# Reading a nanobody's interface with a J domain-containing protein

The target, a J domain-containing protein from Bacteria candidate phyla: MDHFEVFGLPRRLGIDAAELQRAFYELSRRSHPDFHQAAPPERQAEILEASARLNAAYRVLRDPIARVEYLVRLEEGRDTKEGATVKPKAPPELL

The starting binder, a 113-residue nanobody (VHH): QVQLVESGGGLVQPGRSLRLSCAASGYTLSSNAVAWYRQAPGKQRELVASITLSGSTNYADSVKGRFTISRDNGKNTVYLQMNSLKPEDTAVYYCNVQLWDYWGQGTQVTVSS

The site is mostly helical. It offers the target's hydrophobic V6, F7, L27, A50 and L54, its charged E5, E19, E26, R30, R43, E46 and R53, and loop residues M1, G8 and P10. The nanobody meets it with all three CDR loops and framework residue Y37. Numbering runs sequentially along each chain and follows no antibody scheme.

All structures and binding outcomes here come from computation, and none has been measured. Each candidate is made from the reference, the best design so far, and compared with it.

## 1. S31W

The binder's S31, in CDR1, rests against the target's R30 and hydrogen-bonds to it through its own backbone. Does S31W make the association less stable?

Yes, predicted stability falls, and the starting design remains the reference. No reliable pose emerges. Tryptophan may be too bulky for a position so close to the target.

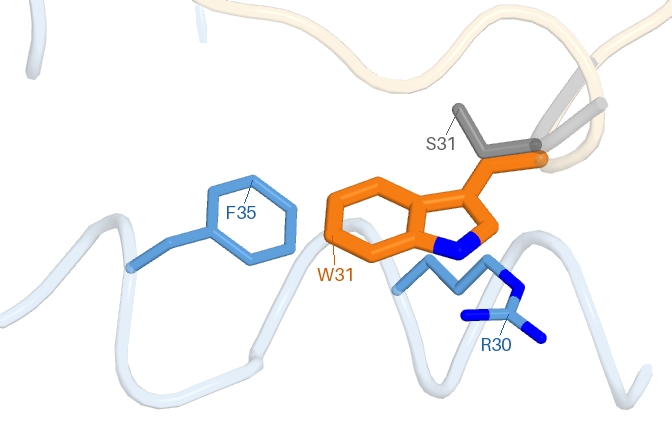
S31W beside the target's R30 and F35, with the old side chain in gray, the new one in orange and target residues in blue. Here and below, any dashes link polar atoms that lie close in one sampled model; only those that persist from model to model count as bonds in the text.

## 2. Q98R

In CDR3, Q98 lies against the target's M1, E5 and V6 and hydrogen-bonds to the E5 backbone. Which way does Q98R shift affinity?

Downward, by prediction, so the swap is dropped. The complex cannot be modelled with confidence. Arginine might pair with E5 in principle, but perhaps its longer, charged side chain does not fit where glutamine does.

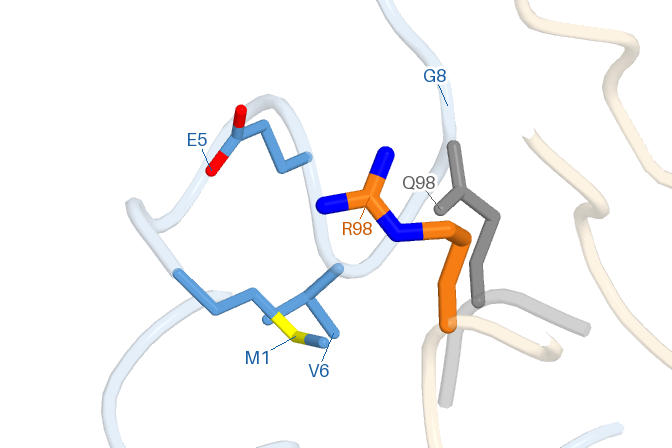
Q98R with the target's M1, E5, V6 and G8.

## 3. A33F+S56N

CDR1's A33 touches the target's F7, and CDR2's S56 hydrogen-bonds to the target's E19. What does A33F+S56N do to binding?

Nothing notable: predicted binding holds steady, and the reference stays. F33 reaches both F7 and L27, while N56 gives up E19 and only grazes R22.

The pose moves. The binder's Q44 gains a hydrogen bond to R11, and Y37 now rests on E5 and bonds to its backbone instead. The binder's T52 loses its E19 bond, and its S31 stops packing against R30. Gains and losses plausibly cancel.

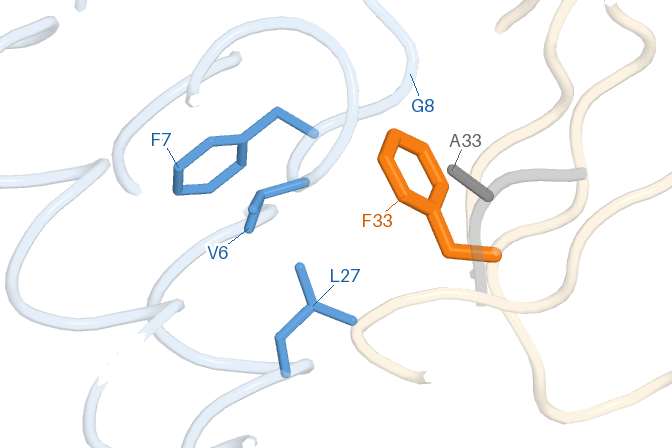
A33F with the target's V6, F7, G8 and L27.

## 4. N32K+L99F

CDR1's N32 brushes the target's V6, L27 and R30. CDR3's L99 nestles against the target's L27, A50 and L54, and its backbone hydrogen-bonds to R53. What does N32K+L99F do to affinity?

It lowers predicted affinity sharply, and the pair is discarded. There is no trustworthy pose. Phenylalanine could crowd the hydrophobic patch and lysine could be repelled by R30, but the two effects cannot be separated.

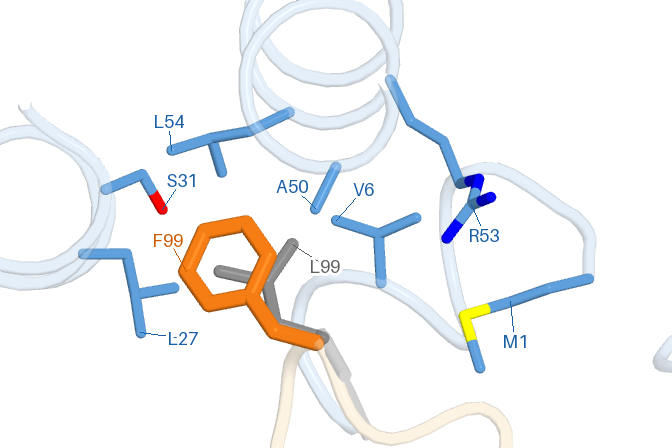
L99F among target residues including L27, A50, R53 and L54.

## 5. N96D+V97Q

At the start of CDR3, N96 just reaches the target's M1, and V97 has no lasting target contact. Does N96D+V97Q destabilize the complex?

Yes, the computed association is less stable, and neither swap is kept. The pose is uncertain, and such sparse original contacts do not explain the loss. A new charge or the removal of a hydrophobic valine might disturb the loop's base.

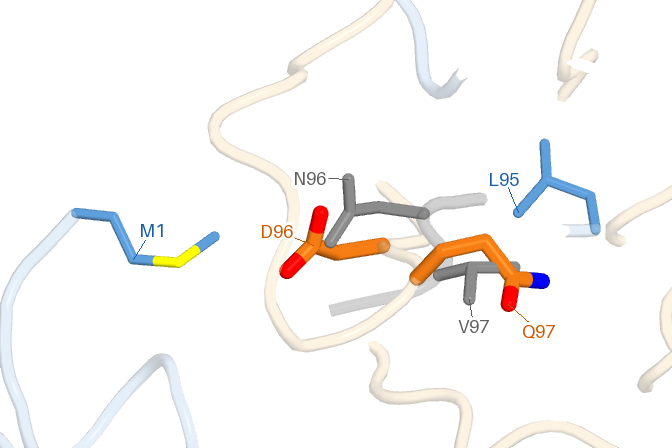
N96D+V97Q with the target's M1 and L95.

## 6. S31A

The binder's S31 sits against the target's R30, with a backbone hydrogen bond to it. In which direction does S31A move affinity?

In neither: expected affinity is about the same, so the reference keeps serine. A31 still lies against R30, though the hydrogen bond is gone. Set beside the tryptophan result, this suggests that staying small matters more than having a hydroxyl.

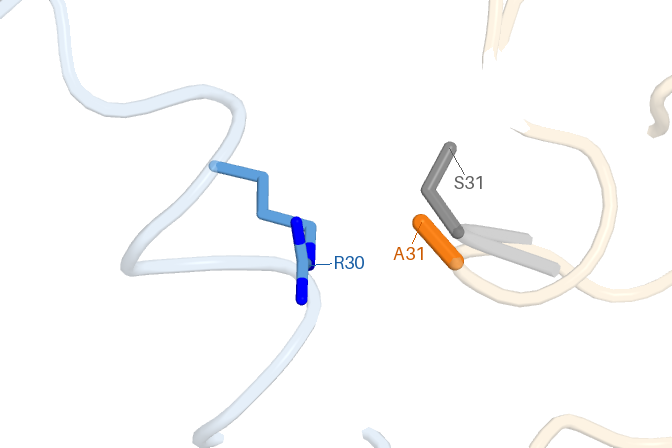
S31A next to the target's R30.

## 7. L99I

The binder's L99 meets the hydrophobic patch of target L27, A50 and L54, with its backbone bonded to R53. How does L99I affect binding?

It weakens predicted binding, and leucine stays. The model finds no dependable placement. Isoleucine matches leucine in size and is also hydrophobic, but it branches closer to the backbone, so shape probably matters here.

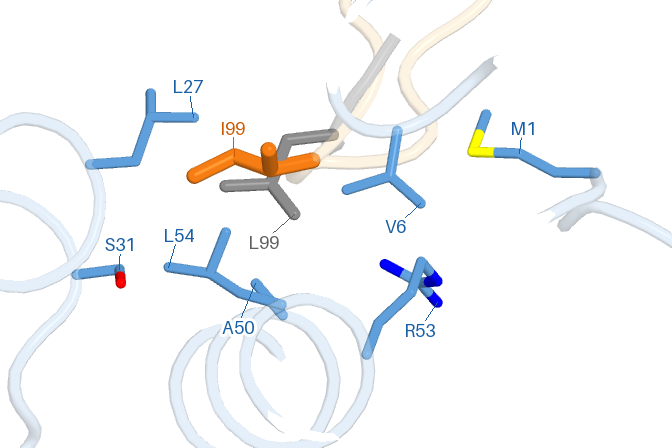
L99I with target residues including L27, A50, R53 and L54.

## 8. N58D+L99Q

CDR2's N58 hydrogen-bonds to the backbone of the target's G8 and leans on P10, while L99 covers the target's L27, A50 and L54. What happens to affinity with N58D+L99Q?

Predicted affinity drops, and the pair is set aside without a convincing pose. Aspartate lacks asparagine's hydrogen-bond donor, and glutamine brings a polar amide to a hydrophobic surface. Either or both could be responsible.

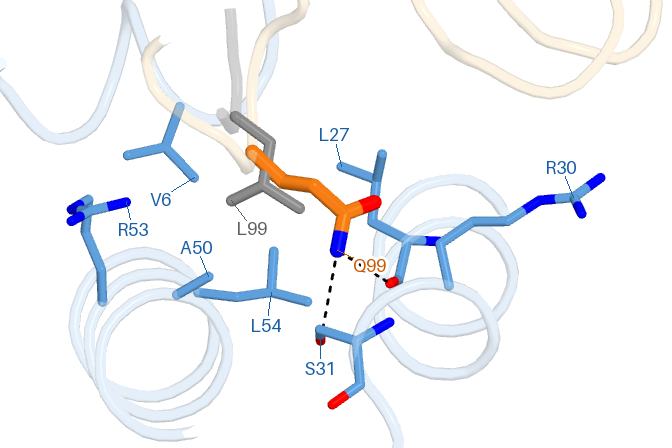
L99Q facing target residues including L27, A50 and L54.

## 9. L53H

In CDR2, L53 rests on the target's E26 and L27. Does L53H make the association less stable?

Yes, modelled stability declines, and the reference is unchanged. The new contacts cannot be established reliably. Histidine's flat, polar ring may cover L27 and the carbon stretch of E26 less well than leucine does.

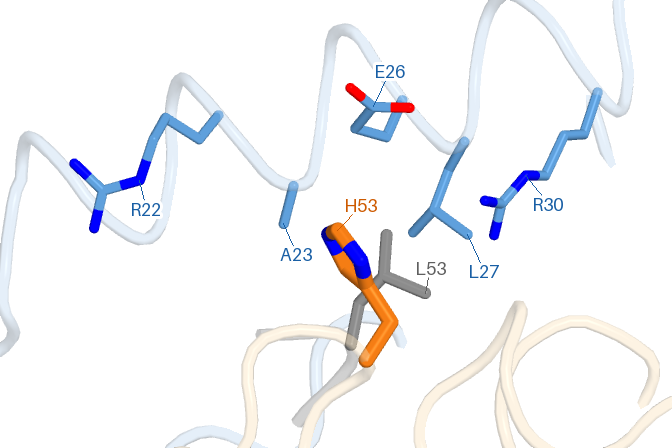
L53H laid onto the earlier design's pose, with the target's R22, A23, E26, L27 and R30.

## 10. Y102L

At the end of CDR3, Y102 hydrogen-bonds to the target's R43. Which way does Y102L shift affinity?

Affinity is predicted to fall, so tyrosine is retained. Leucine's side chain cannot make that bond, but with no well-defined pose, the cause of the drop remains open.

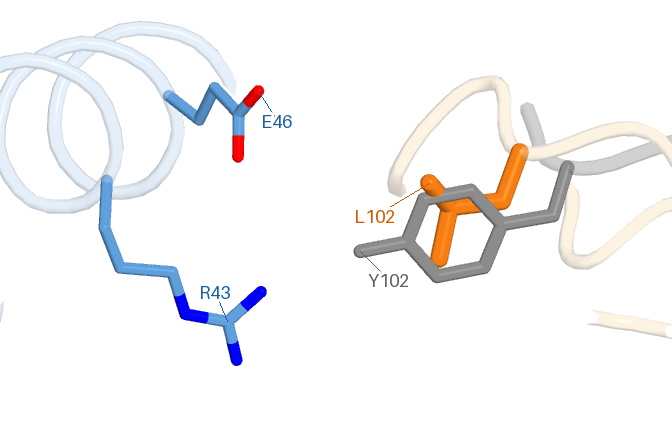
Y102L near the target's R43 and E46.

## 11. S54G

S54 is one of three CDR2 hydroxyl residues, with T52 and S56, that hydrogen-bond to the target's E19. What does S54G do to binding?

Very little: computed binding holds steady, and the swap is not adopted. G54 makes only glancing contact with E19. The neighbouring hydroxyls probably serve that carboxylate well enough to make one bond dispensable.

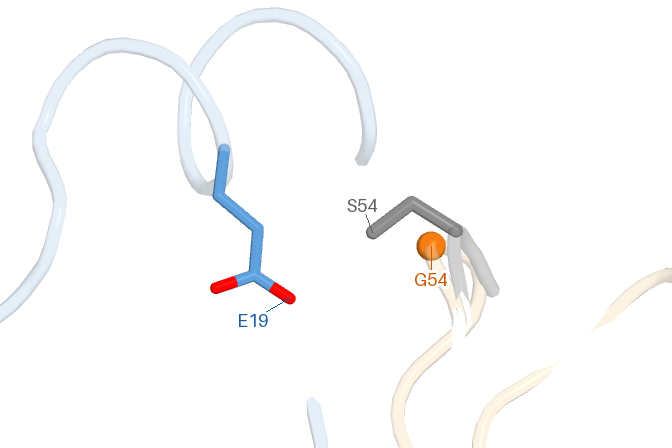
S54G beside the target's E19.

## 12. L99N

The binder's L99 packs against the target's L27, A50 and L54 and bonds to R53 through its backbone. What does L99N do to affinity?

It lowers predicted affinity, and the reference stands. Again no firm pose appears. Asparagine branches much as leucine does but is polar. Together with the isoleucine result, this suggests that the patch needs both hydrophobicity and the matching shape.

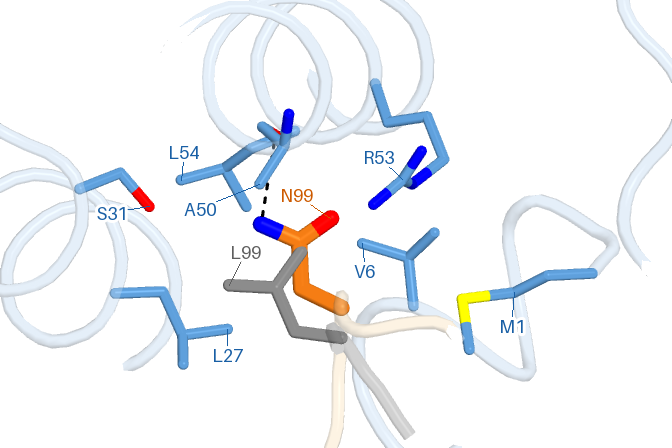
L99N with target residues including L27, A50, R53 and L54.

## 13. D101R+Y102I

CDR3's D101 touches the target's M1, and Y102 bonds to the target's R43. Does D101R+Y102I make the complex less stable?

No, predicted stability is about the same, and the reference is kept. In a shifted pose, R101 touches M1 and R53, bringing two positive charges close together. I102 has no persistent contact, and the binder's S31 gains a hydrogen bond to R30.

The R43 bond therefore seems dispensable in this setting. The added contacts may offset its loss, but they do not clearly explain why this pair fares better than Y102L.

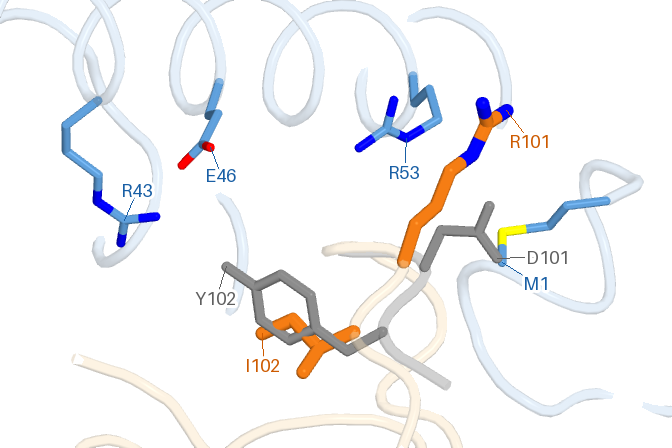
D101R+Y102I with the target's M1, R43, E46 and R53.

## 14. W100Y+D101N

CDR3's W100 spreads across the target's S31, R43, E46, I47 and A50, and D101 touches the target's M1. In which direction does W100Y+D101N move affinity?

Upward: predicted affinity rises, and this candidate becomes the reference. Y100 rests on I47 and A50, and N101 keeps the M1 contact.

The narrower footprint does not account for the gain. A smaller ring may sit more comfortably, or removing a negative charge may help, but neither swap is tested alone.

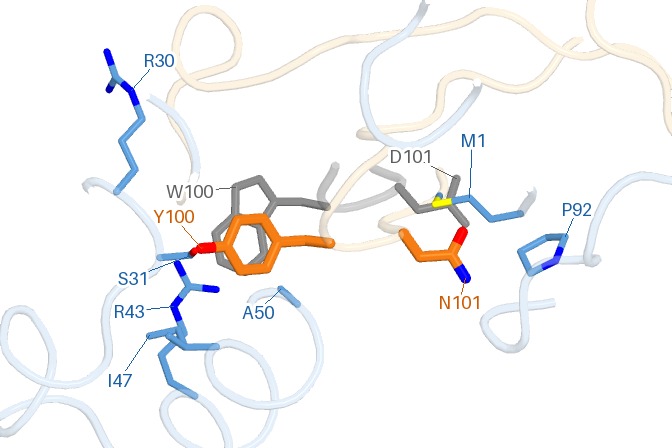
W100Y+D101N with target residues including M1, R43, I47 and A50.

## 15. S50T+N101G

CDR2's S50 lies against the target's G8 and hydrogen-bonds to its backbone, while the newly added N101 touches the target's M1. What does S50T+N101G do to binding?

It weakens modelled binding, so the W100Y+D101N design remains the reference. T50 preserves both G8 interactions, but G101 scarcely reaches M1, and the binder's A33 loses F7. Threonine's extra methyl might nudge the interface, or glycine might loosen CDR3.

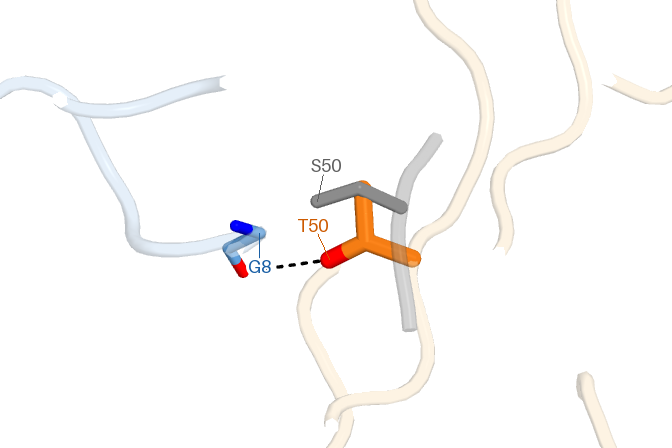
S50T against the target's G8.

## 16. S31D

In the current reference, the binder's S31 touches and hydrogen-bonds to the target's R30. What does S31D do to affinity?

It lowers expected affinity, and serine stays. D31 does form a salt bridge with R30, and the binder's L53 also reaches that arginine. However, the pose shifts: A33 leaves the target's F7, T52 no longer rests on G8, and S54 loses its E19 bond. The charge pair seems to cost more elsewhere than it contributes locally.

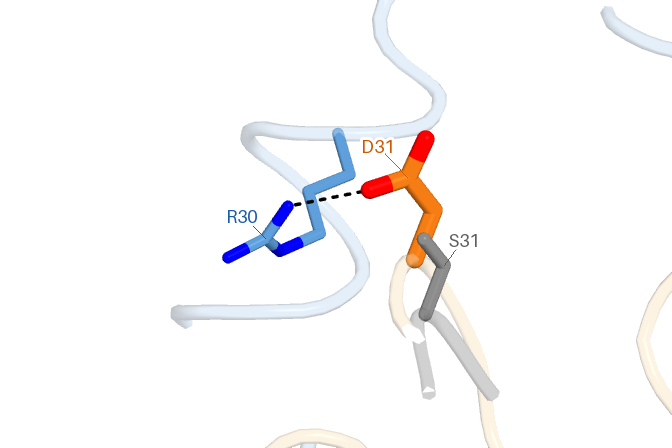
S31D with the target's R30.

## 17. N96S

The binder's N96 makes only faint contact with the target's M1. Does N96S make the association less stable?

No, the association is predicted to become more stable, and this candidate becomes the reference. S96 itself has no consistent target contact. Elsewhere, the binder's S31 gains a backbone hydrogen bond to R30, and Q98 settles against M1. Meanwhile Q98 loses its bond to the E5 backbone, Y100 leaves I47, and N101 leaves M1.

The benefit is probably indirect. A small, neutral side chain may let CDR3 seat better, which would also fit the poor showing of N96D+V97Q.

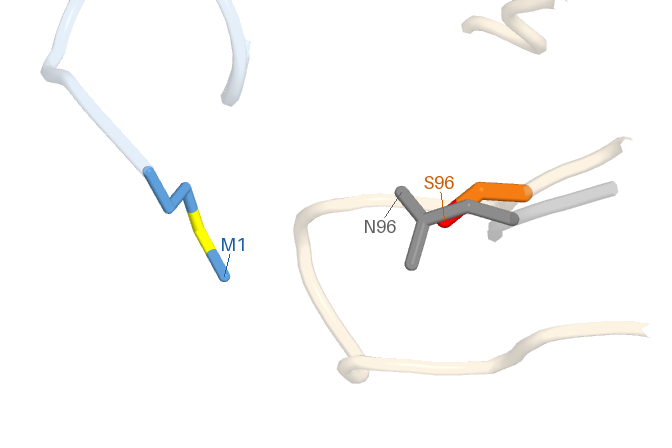
N96S near the target's M1.

## What does this target want from a binder?

The best design overall carries N96S+W100Y+D101N: QVQLVESGGGLVQPGRSLRLSCAASGYTLSSNAVAWYRQAPGKQRELVASITLSGSTNYADSVKGRFTISRDNGKNTVYLQMNSLKPEDTAVYYCSVQLYNYWGQGTQVTVSS

It is predicted to bind far better than the starting design, although its modelled interface is only moderately confident.

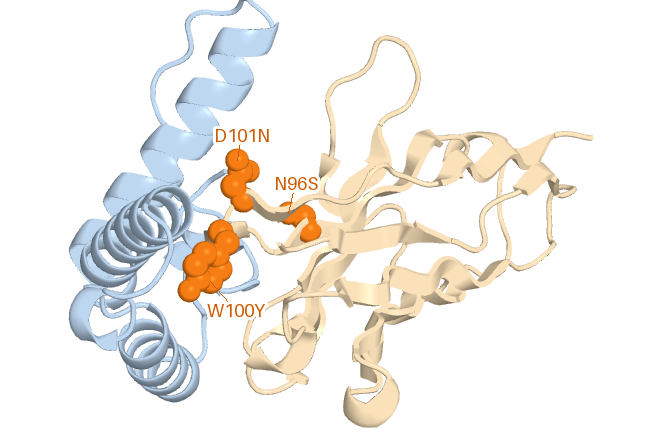
The whole final complex, with the target in pale blue, the binder in pale orange and the side chains that differ from the start as orange spheres.

The predictions favor leucine at binder position 99, against the target's L27, A50 and L54, and at 53, against A23, E26 and L27. Beside the target's R30, they favor a small, neutral residue at 31, either serine or alanine.

Polar side chains complete the modelled interface. The binder's T52, S54 and S56 bond to E19, though the S54 bond appears expendable. S50 and N58 bond to the G8 backbone, Y37 bonds to E5, and Q98 rests on M1 and E5. Nearby, A33 touches F7.

In CDR3, the predictions favor serine at 96 and the combination of Y100 and N101. In the final model, Y100 lies on the target's E46 and A50, while Y102 bonds to R43 and E46.

They disfavor tryptophan or aspartate at 31, histidine at 53, arginine at 98, leucine at 102 and every tested replacement of L99. On this surface, predicted binding seems to depend more on how the loops fit together than on any added salt bridge or larger side chain.